The target is a protein-tyrosine phosphatase family protein from Prochlorococcus marinus: MKKFKSQRSFNIDWILVNELAIGRAPKYEQDFLKMRDEGIVSVLSLCREDEAEFPTQMRDLFRCERFILPDHKSGRIPSIEELNQAISLLAELKKNGPIFVHCIAAMERSPLVCMAWLIKEHNLKPQQSLDYMMQIHPGTNPLAEQFELLHEIKY

The starting design is a 65-residue minibinder: MSEEERRELEELRREAEEVAREFGYRLFRRFMRRFMRRLRSSGAGYTEVEALALALKAFKLQNRR

Backbone model:
């Protein structure tokens, strides 16, 4: 039987080891320390500040950047231009070392960005990127419309 | 299966053996079994060559040295 843990289900899933990790929005000191201990140096948040802020401790530990993407509750999906802009920012931040990308629950927005990265930088087809993500990060669950956007990535 | 596909599959199987030896057979087999099972169940219609190539790529991305 697993021990009861109050609010400790924060997992870091390495999509590309020592390069790109994904997880839910970090909230607590133990989350930030785990990220630091695993070598993360930058954070890209895909959600609004009122969904997940950057506390002072987080900003002290990491280079934190935000690029807001809509989720299903926003009444639209991201445009290909928005997805490409997120990818460009990811590429810039990755130059500094391993990066953690998140949205609220790591189900829609951050997996979509990770899949786009895999397609563009590692020559996976959209279905291959989804199968890769589902193996490494089982919470991956983009909407069909979000997934179909990946076919518009030039590469 | 075409002759080119057979040759490519044999090359991939040789690469898989080298990777397994380098990183450990137990770790490699566990990853590959799970990943290949996912690929078969995905409905995407992967050929053997496509599935093995993707699985080897995925393993290497997850176990880079």
């Amino acid at each position: 039987m697993k021990k009861f843990k109050s609010q400790r289900s924060f997992n870091i899933d390495w999509i590309l080891v020592n390069e790109l990790a994904i997880g839910r929005a970090p909230k607590y000191e133990q989350d930030f320390l785990k990220m630091r201990d695993e070598g993360i140096v930058s954070v890209l948040s895909l959600c609004r500040e009122d969904e997940a802020e950057f506390p002072t401790q987080m900003r002290d530990l990491f280079r934190c950047e935000r690029f807001i993407l809509p989720d299903h509750k926003s009444g639209r999906i991201p445009s290909i231009e928005e997805l490409n802009q997120a990818i460009s920012l990811l590429a810039e931040l990755k130059k500094n070392g391993p990066i953690f990308v998140h949205c609220i629950a790591a189900m829609e927005r951050s997996p979509l960005v990770c899949m786009a990265w895999l397609i563009k930088e590692h020559n996976l087809k959209p279905q291959q990127s989804l199968d890769y993500m589902m193996q490494i990060h089982p919470g991956t669950n983009p909407l069909a419309e979000q997934f179909e956007l990946l076919h518009e990535i030039k590469y | 299966m075409s002759e080119e596909e057979r040759r490519e599959l044999e090359e991939l199987r040789r690469e898989a053996e080298e990777v397994a030896r380098e990183f450990g057979y137990r770790l490699f087999r566990r990853f590959m079994r799970r990943f290949m099972r996912r690929l078969r169940s995905s409905g995407a219609g992967y050929t053997e060559v496509e599935a093995l190539a993707l699985a080897l790529k995925a393993f290497k991305l997850q176990n880079r040295r």

The site spans the target's strand residues Trp14 to Leu16 and Glu19, loop residues Val17 and Leu124, and a helical surface including His122, Gln128, Asp131, Tyr132, Gln135 and Ile136. The binder meets it with its second and third helices and adjoining loops. All structures and binding changes here are computed, not measured in a lab. Each step mutates the binder and is compared with the best design so far.

## Step 1: Three aromatics

Do Leu39→Tyr, Leu54→Trp and Gln62→Tyr together improve binding?

Prediction: No, they make it far worse.

Originally, Leu39 in helix 2 rests against the target's Asp131. In helix 3, Leu54 meets target Gln128, and Gln62 hydrogen-bonds to Tyr132 and the Trp14 and Ile15 backbone. The variant has no reliable placement. Three larger rings may crowd the interface, but none can be singled out.

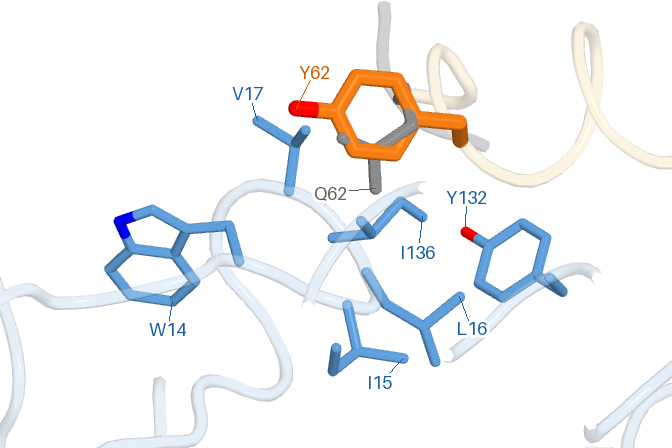
Gln62→Tyr near target Trp14 to Val17, Tyr132 and Ile136, with the old side chain gray, the new one orange and target residues blue. These views use one predicted model apiece and draw its polar contacts as dashes; the text goes by what most predictions agree on, which may be fewer bonds.

## Step 2: A charge reversal

How does Glu8→Arg affect the favourability of binding?

Prediction: It goes up.

Neither side chain at this helix 1 position steadily touches the target, so contacts don't explain the gain. Arg8 is carried forward.

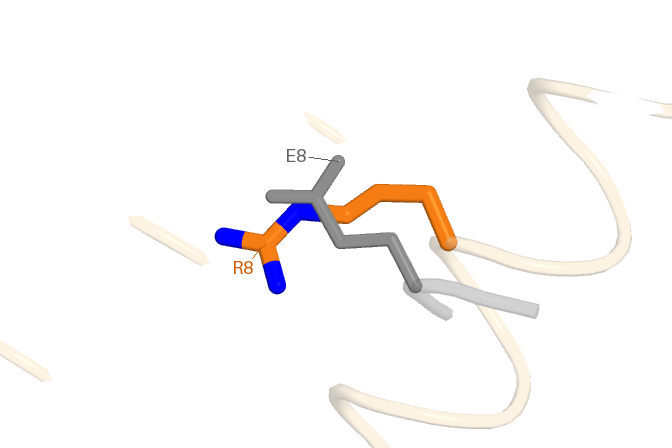
Glu8→Arg, with no target residue close enough to draw.

## Step 3: Position 57

True or false: Lys57→Asp costs the binder some binding.

Prediction: True, and the loss is large.

From helix 3, Lys57 lies against the target's Leu124 and hydrogen-bonds to the His122 backbone. With aspartate, no dependable pose emerges. A short acid probably can neither cover the leucine nor donate that bond.

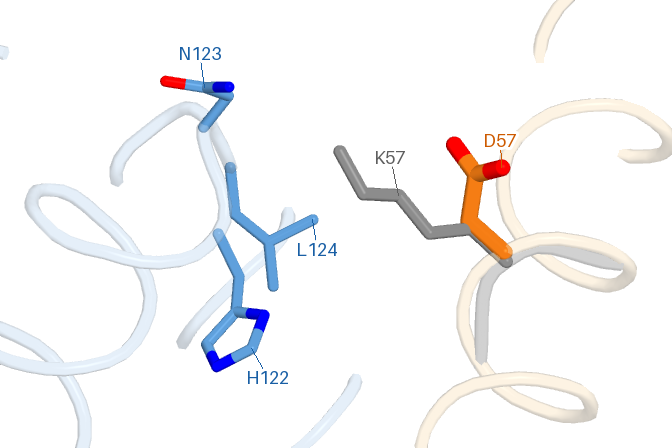
Lys57→Asp, overlaid on the earlier pose, near target His122, Asn123 and Leu124.

## Step 4: Position 54

Is binding preserved with Leu54→Phe?

Prediction: Preserved and improved.

Leucine reaches the target's Gln128, while phenylalanine also reaches Leu124. The broader ring plausibly buries more nonpolar surface. Hydrogen bonds shift too: binder Arg34 gains one to target Gln135 as Arg38 loses one, and binder Gln62 trades bonds to Ile15 and Tyr132 for a backbone link to Val17. Phe54 stays.

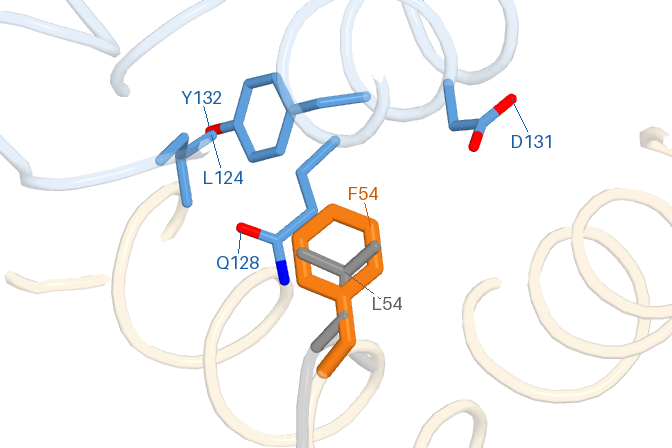
Leu54→Phe beside target Leu124, Gln128, Asp131 and Tyr132.

## Step 5: Positions 34, 61 and 64

Is binding better after Arg34→Glu, Leu61→Pro and Arg64→Lys?

Prediction: No, it's much worse.

Beforehand, Arg34 in helix 2 bonds to the target's Gln135 backbone, Leu61 in helix 3 nestles against Leu16, His122 and Tyr132, and Arg64 in the tail forms a salt bridge with Glu19. The variant cannot be placed with confidence. Proline disrupts helices and is a natural suspect, though this step doesn't isolate it.

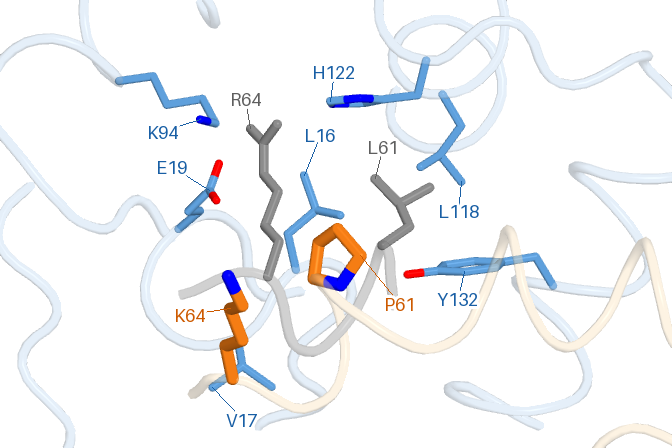
Leu61→Pro and Arg64→Lys, overlaid on the earlier pose, near target Leu16, Glu19, His122 and Tyr132.

## Step 6: Position 62

Does Gln62→Tyr on its own tend to improve or spoil binding?

Prediction: It tends to spoil it.

Tyrosine keeps contact with the target's Ile136 but loses the hydrogen bonds to Trp14, Val17 and Tyr132. Binder Arg34 also lets go of target Gln135. A rigid ring may fit the strand edge less well than a slender amide.

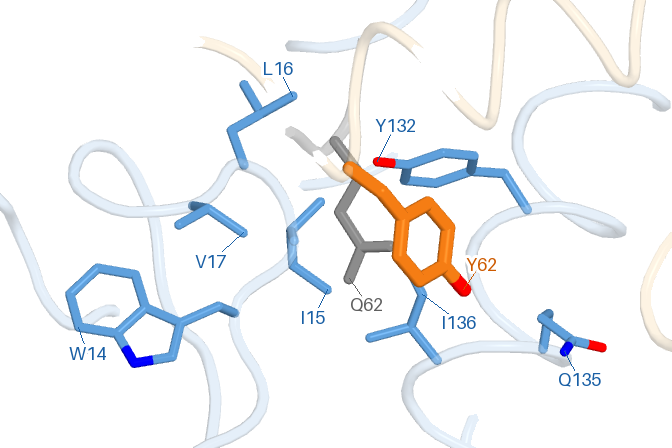
Gln62→Tyr beside target Trp14 to Val17, Tyr132, Gln135 and Ile136.

## Step 7: Proline at 54

Does Phe54→Pro improve binding?

Prediction: No, it makes binding far worse.

The ring covering the target's Leu124 and Gln128 is gone, and no convincing pose remains. Proline also lacks a backbone NH, so it may distort helix 3.

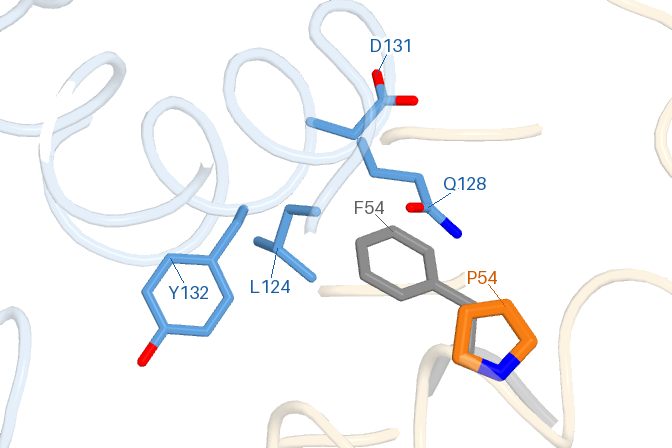
Phe54→Pro, overlaid on the earlier pose, near target Leu124, Gln128, Asp131 and Tyr132.

## Step 8: Position 58

What does Ala58→Lys do to the favourability of binding?

Prediction: It drops sharply.

Ala58 in helix 3 sits against the target's Tyr132. Lysine adds contact with Ile136 and a hydrogen bond to Gln135, but binder Phe35 loses Tyr132 and Arg34 loses Gln135. The long chain seems to gain its contacts by displacing its neighbours.

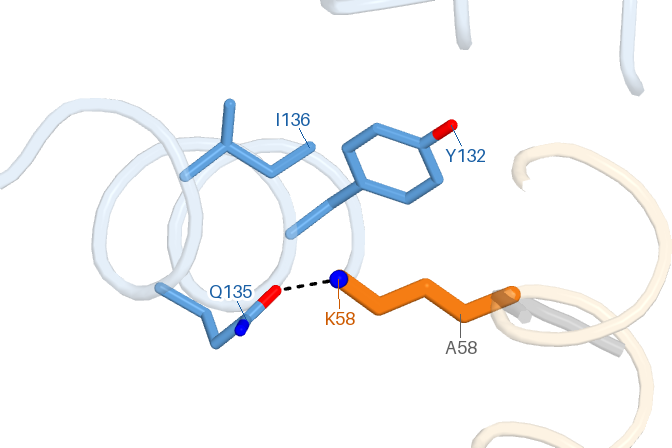
Ala58→Lys beside target Tyr132, Gln135 and Ile136.

## Step 9: Serine at 54

True or false: Phe54→Ser weakens binding.

Prediction: True, by a lot.

Serine only grazes the target's Gln128 and misses Leu124, while binder Tyr46 stops packing against Asp131. Since leucine also trails phenylalanine, nonpolar coverage appears to matter here.

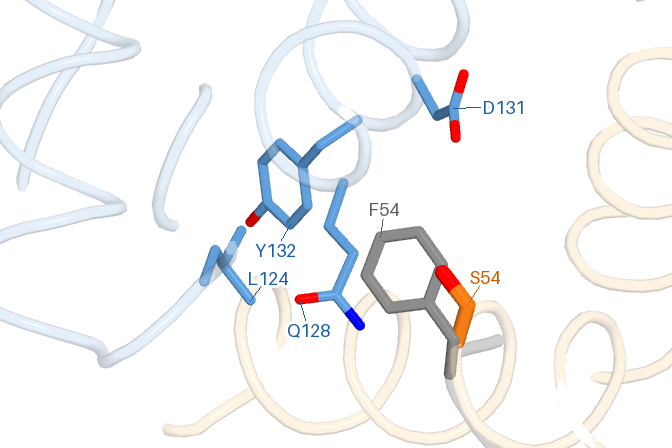
Phe54→Ser beside target Leu124, Gln128, Asp131 and Tyr132.

## Step 10: Positions 46, 54 and 61

Does binding survive Tyr46→Val, Phe54→Asn and Leu61→Arg?

Prediction: No, it's greatly reduced.

The variant finds no trustworthy pose. Valine cannot make the hydrogen bond from loop residue Tyr46 to the target's Asp131. Asparagine puts a polar group by target Leu124, and arginine a charge by Leu16. Any of these could contribute.

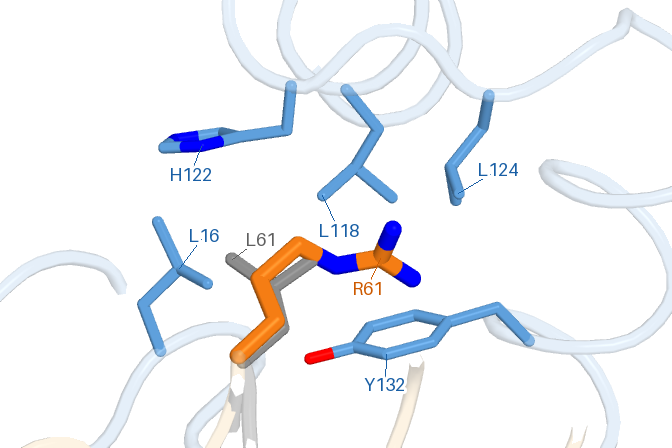
Leu61→Arg, overlaid on the earlier pose, near target Leu16, Leu118, His122, Leu124 and Tyr132.

## Step 11: Positions 23, 49 and 57

Is binding better after Phe23→Arg, Val49→Glu and Lys57→Tyr, or not?

Prediction: Better, yes.

By now, Lys57 only leans on the target's Leu124. Tyrosine keeps that contact and restores the hydrogen bond to the His122 backbone. Arg23 in helix 1 just brushes target Val17, and position 49 in helix 3 still makes no steady contact. Binder Arg34 loses Gln135, and Arg38 loses a bond to Met134. Tyr57 is a plausible source of the gain, but the credit belongs to the set, and all three are kept.

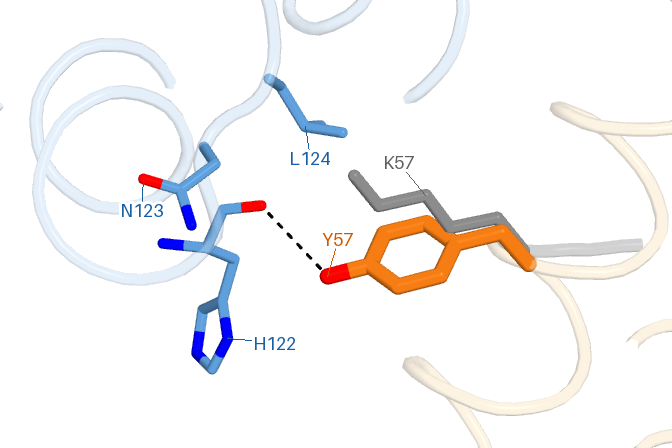
Lys57→Tyr beside target His122, Asn123 and Leu124.

## Step 12: Positions 39, 61 and 62

Do Leu39→Tyr, Leu61→Met and Gln62→Tyr help or hurt binding?

Prediction: They hurt it badly.

The original residues touch the target at Asp131, at Leu16 and His122, and along the strand edge, respectively. The variant has no reliable placement. Tyr62 was unfavourable alone in step 6, but the other mutations' shares are unknown.

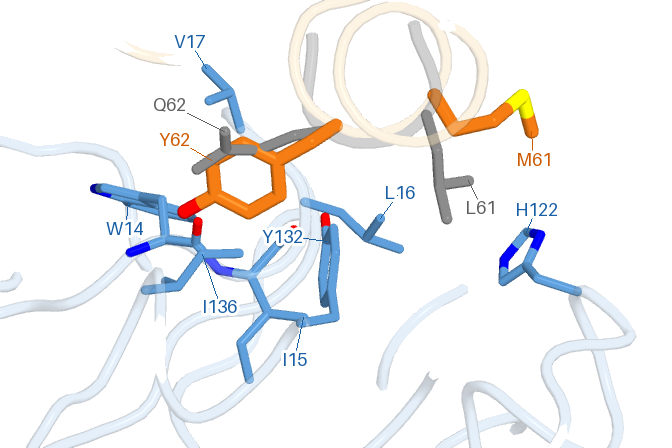
Gln62→Tyr and Leu61→Met, overlaid on the earlier pose, near target Trp14 to Val17, His122, Tyr132 and Ile136.

## Step 13: Position 35

Does Phe35→Trp improve binding?

Prediction: No, it makes it much worse.

Phe35 in helix 2 lies against the target's Asp131, Tyr132 and Gln135. Tryptophan keeps the latter two but loses Asp131, as does binder Arg38, and Gln62's hydrogen bonds rearrange. The larger ring may nudge the binder out of position.

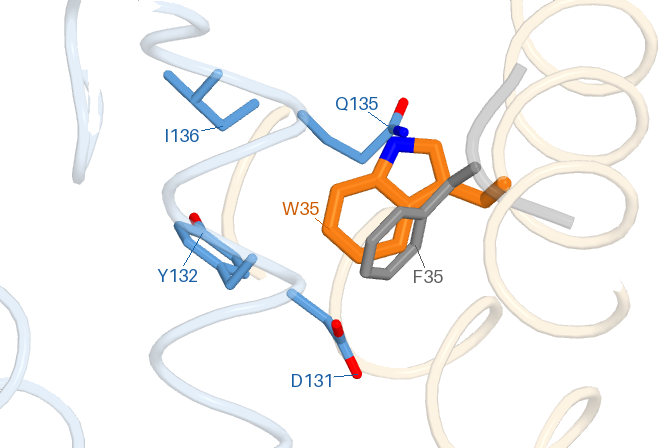
Phe35→Trp beside target Asp131, Tyr132, Gln135 and Ile136.

## Step 14: Lysine at 35

How does the favourability of binding respond to Phe35→Lys?

Prediction: It falls steeply.

A salt bridge to the target's Asp131 might seem possible, yet no credible pose appears. A flexible, charged chain probably cannot replace the flat ring against target Tyr132.

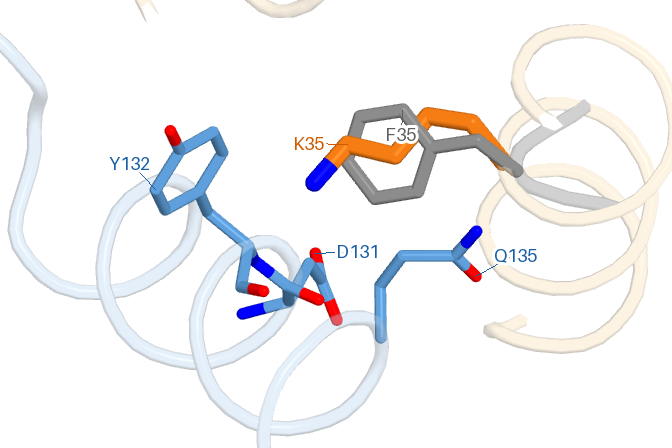
Phe35→Lys, overlaid on the earlier pose, near target Asp131, Tyr132 and Gln135.

## Step 15: Positions 58, 62 and 63

True or false: Ala58→Ser, Gln62→Lys and Asn63→Ala cost the binder some binding.

Prediction: True, much is lost.

All three helix 3 positions keep their target contacts: Ser58 with Tyr132, Lys62 with Trp14, Val17 and Ile136, and Ala63 faintly with Val17. Only binder Arg38's contact with Asp131 disappears, which hardly explains so large a drop.

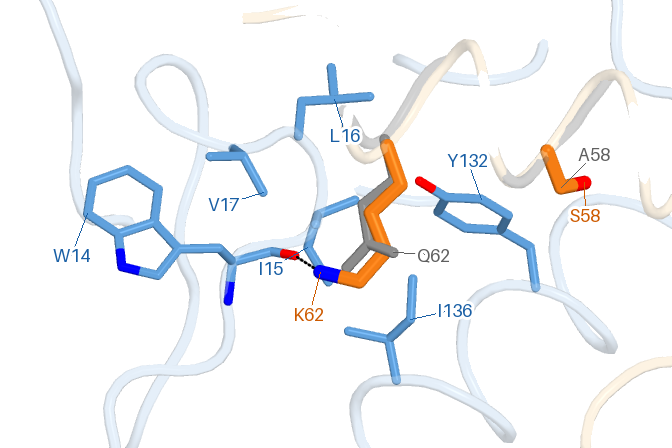
Gln62→Lys and Ala58→Ser beside target Trp14 to Val17, Tyr132 and Ile136.

## Step 16: Positions 23, 31 and 35

Is binding preserved with Arg23→Ile, Phe31→Thr and Phe35→Gln?

Prediction: No, it's heavily reduced.

Ile23 loses the light touch on the target's Val17. Thr31 in helix 2 makes a backbone hydrogen bond with target Gln135, which phenylalanine only skimmed. Gln35 keeps Gln135 but gives up Asp131 and Tyr132. Losing Phe35 is the likeliest cause given steps 13 and 14, though it isn't isolated here.

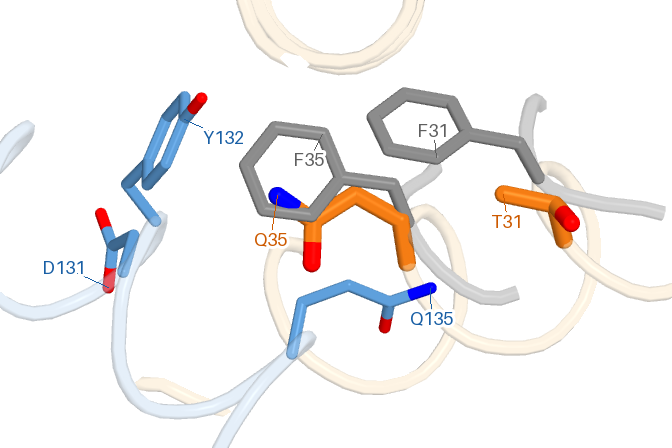
Phe35→Gln and Phe31→Thr beside target Asp131, Tyr132 and Gln135.

## What this target wants

The best design overall comes from step 11 and carries Glu8→Arg, Phe23→Arg, Val49→Glu, Leu54→Phe and Lys57→Tyr. It has a confidently modelled interface and is predicted to bind far better than the start: MSEEERRRLEELRREAEEVARERGYRLFRRFMRRFMRRLRSSGAGYTEEEALAFALYAFKLQNRR

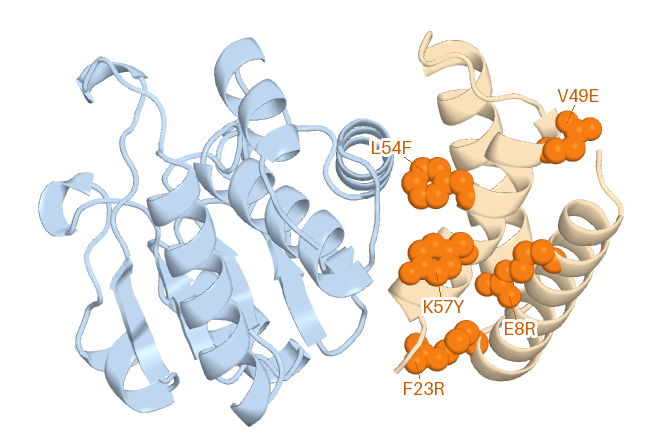
The final complex, with the target pale blue, the binder pale orange and side chains that differ from the start as orange spheres.

The predictions favour phenylalanine at binder position 35, against the target's Asp131, Tyr132 and Gln135, and at 54, over Leu124 and Gln128. Position 57 appears to suit a long side chain that covers Leu124 and donates a hydrogen bond to the His122 backbone. Small alanine is favoured at 58, against Tyr132, and glutamine at 62, along the strand edge. Arg8 is favoured too, for reasons the contacts don't show.

Binder Leu39 and Tyr46 at Asp131, Leu61 at Leu16 and His122, and Arg64 at Glu19 also carry the interface, although they were changed only in combinations.

The predictions argue against tryptophan or lysine at 35, serine or proline at 54, aspartate at 57, lysine at 58 and tyrosine at 62. They favour a close fit over added bulk or extra contacts that displace existing ones.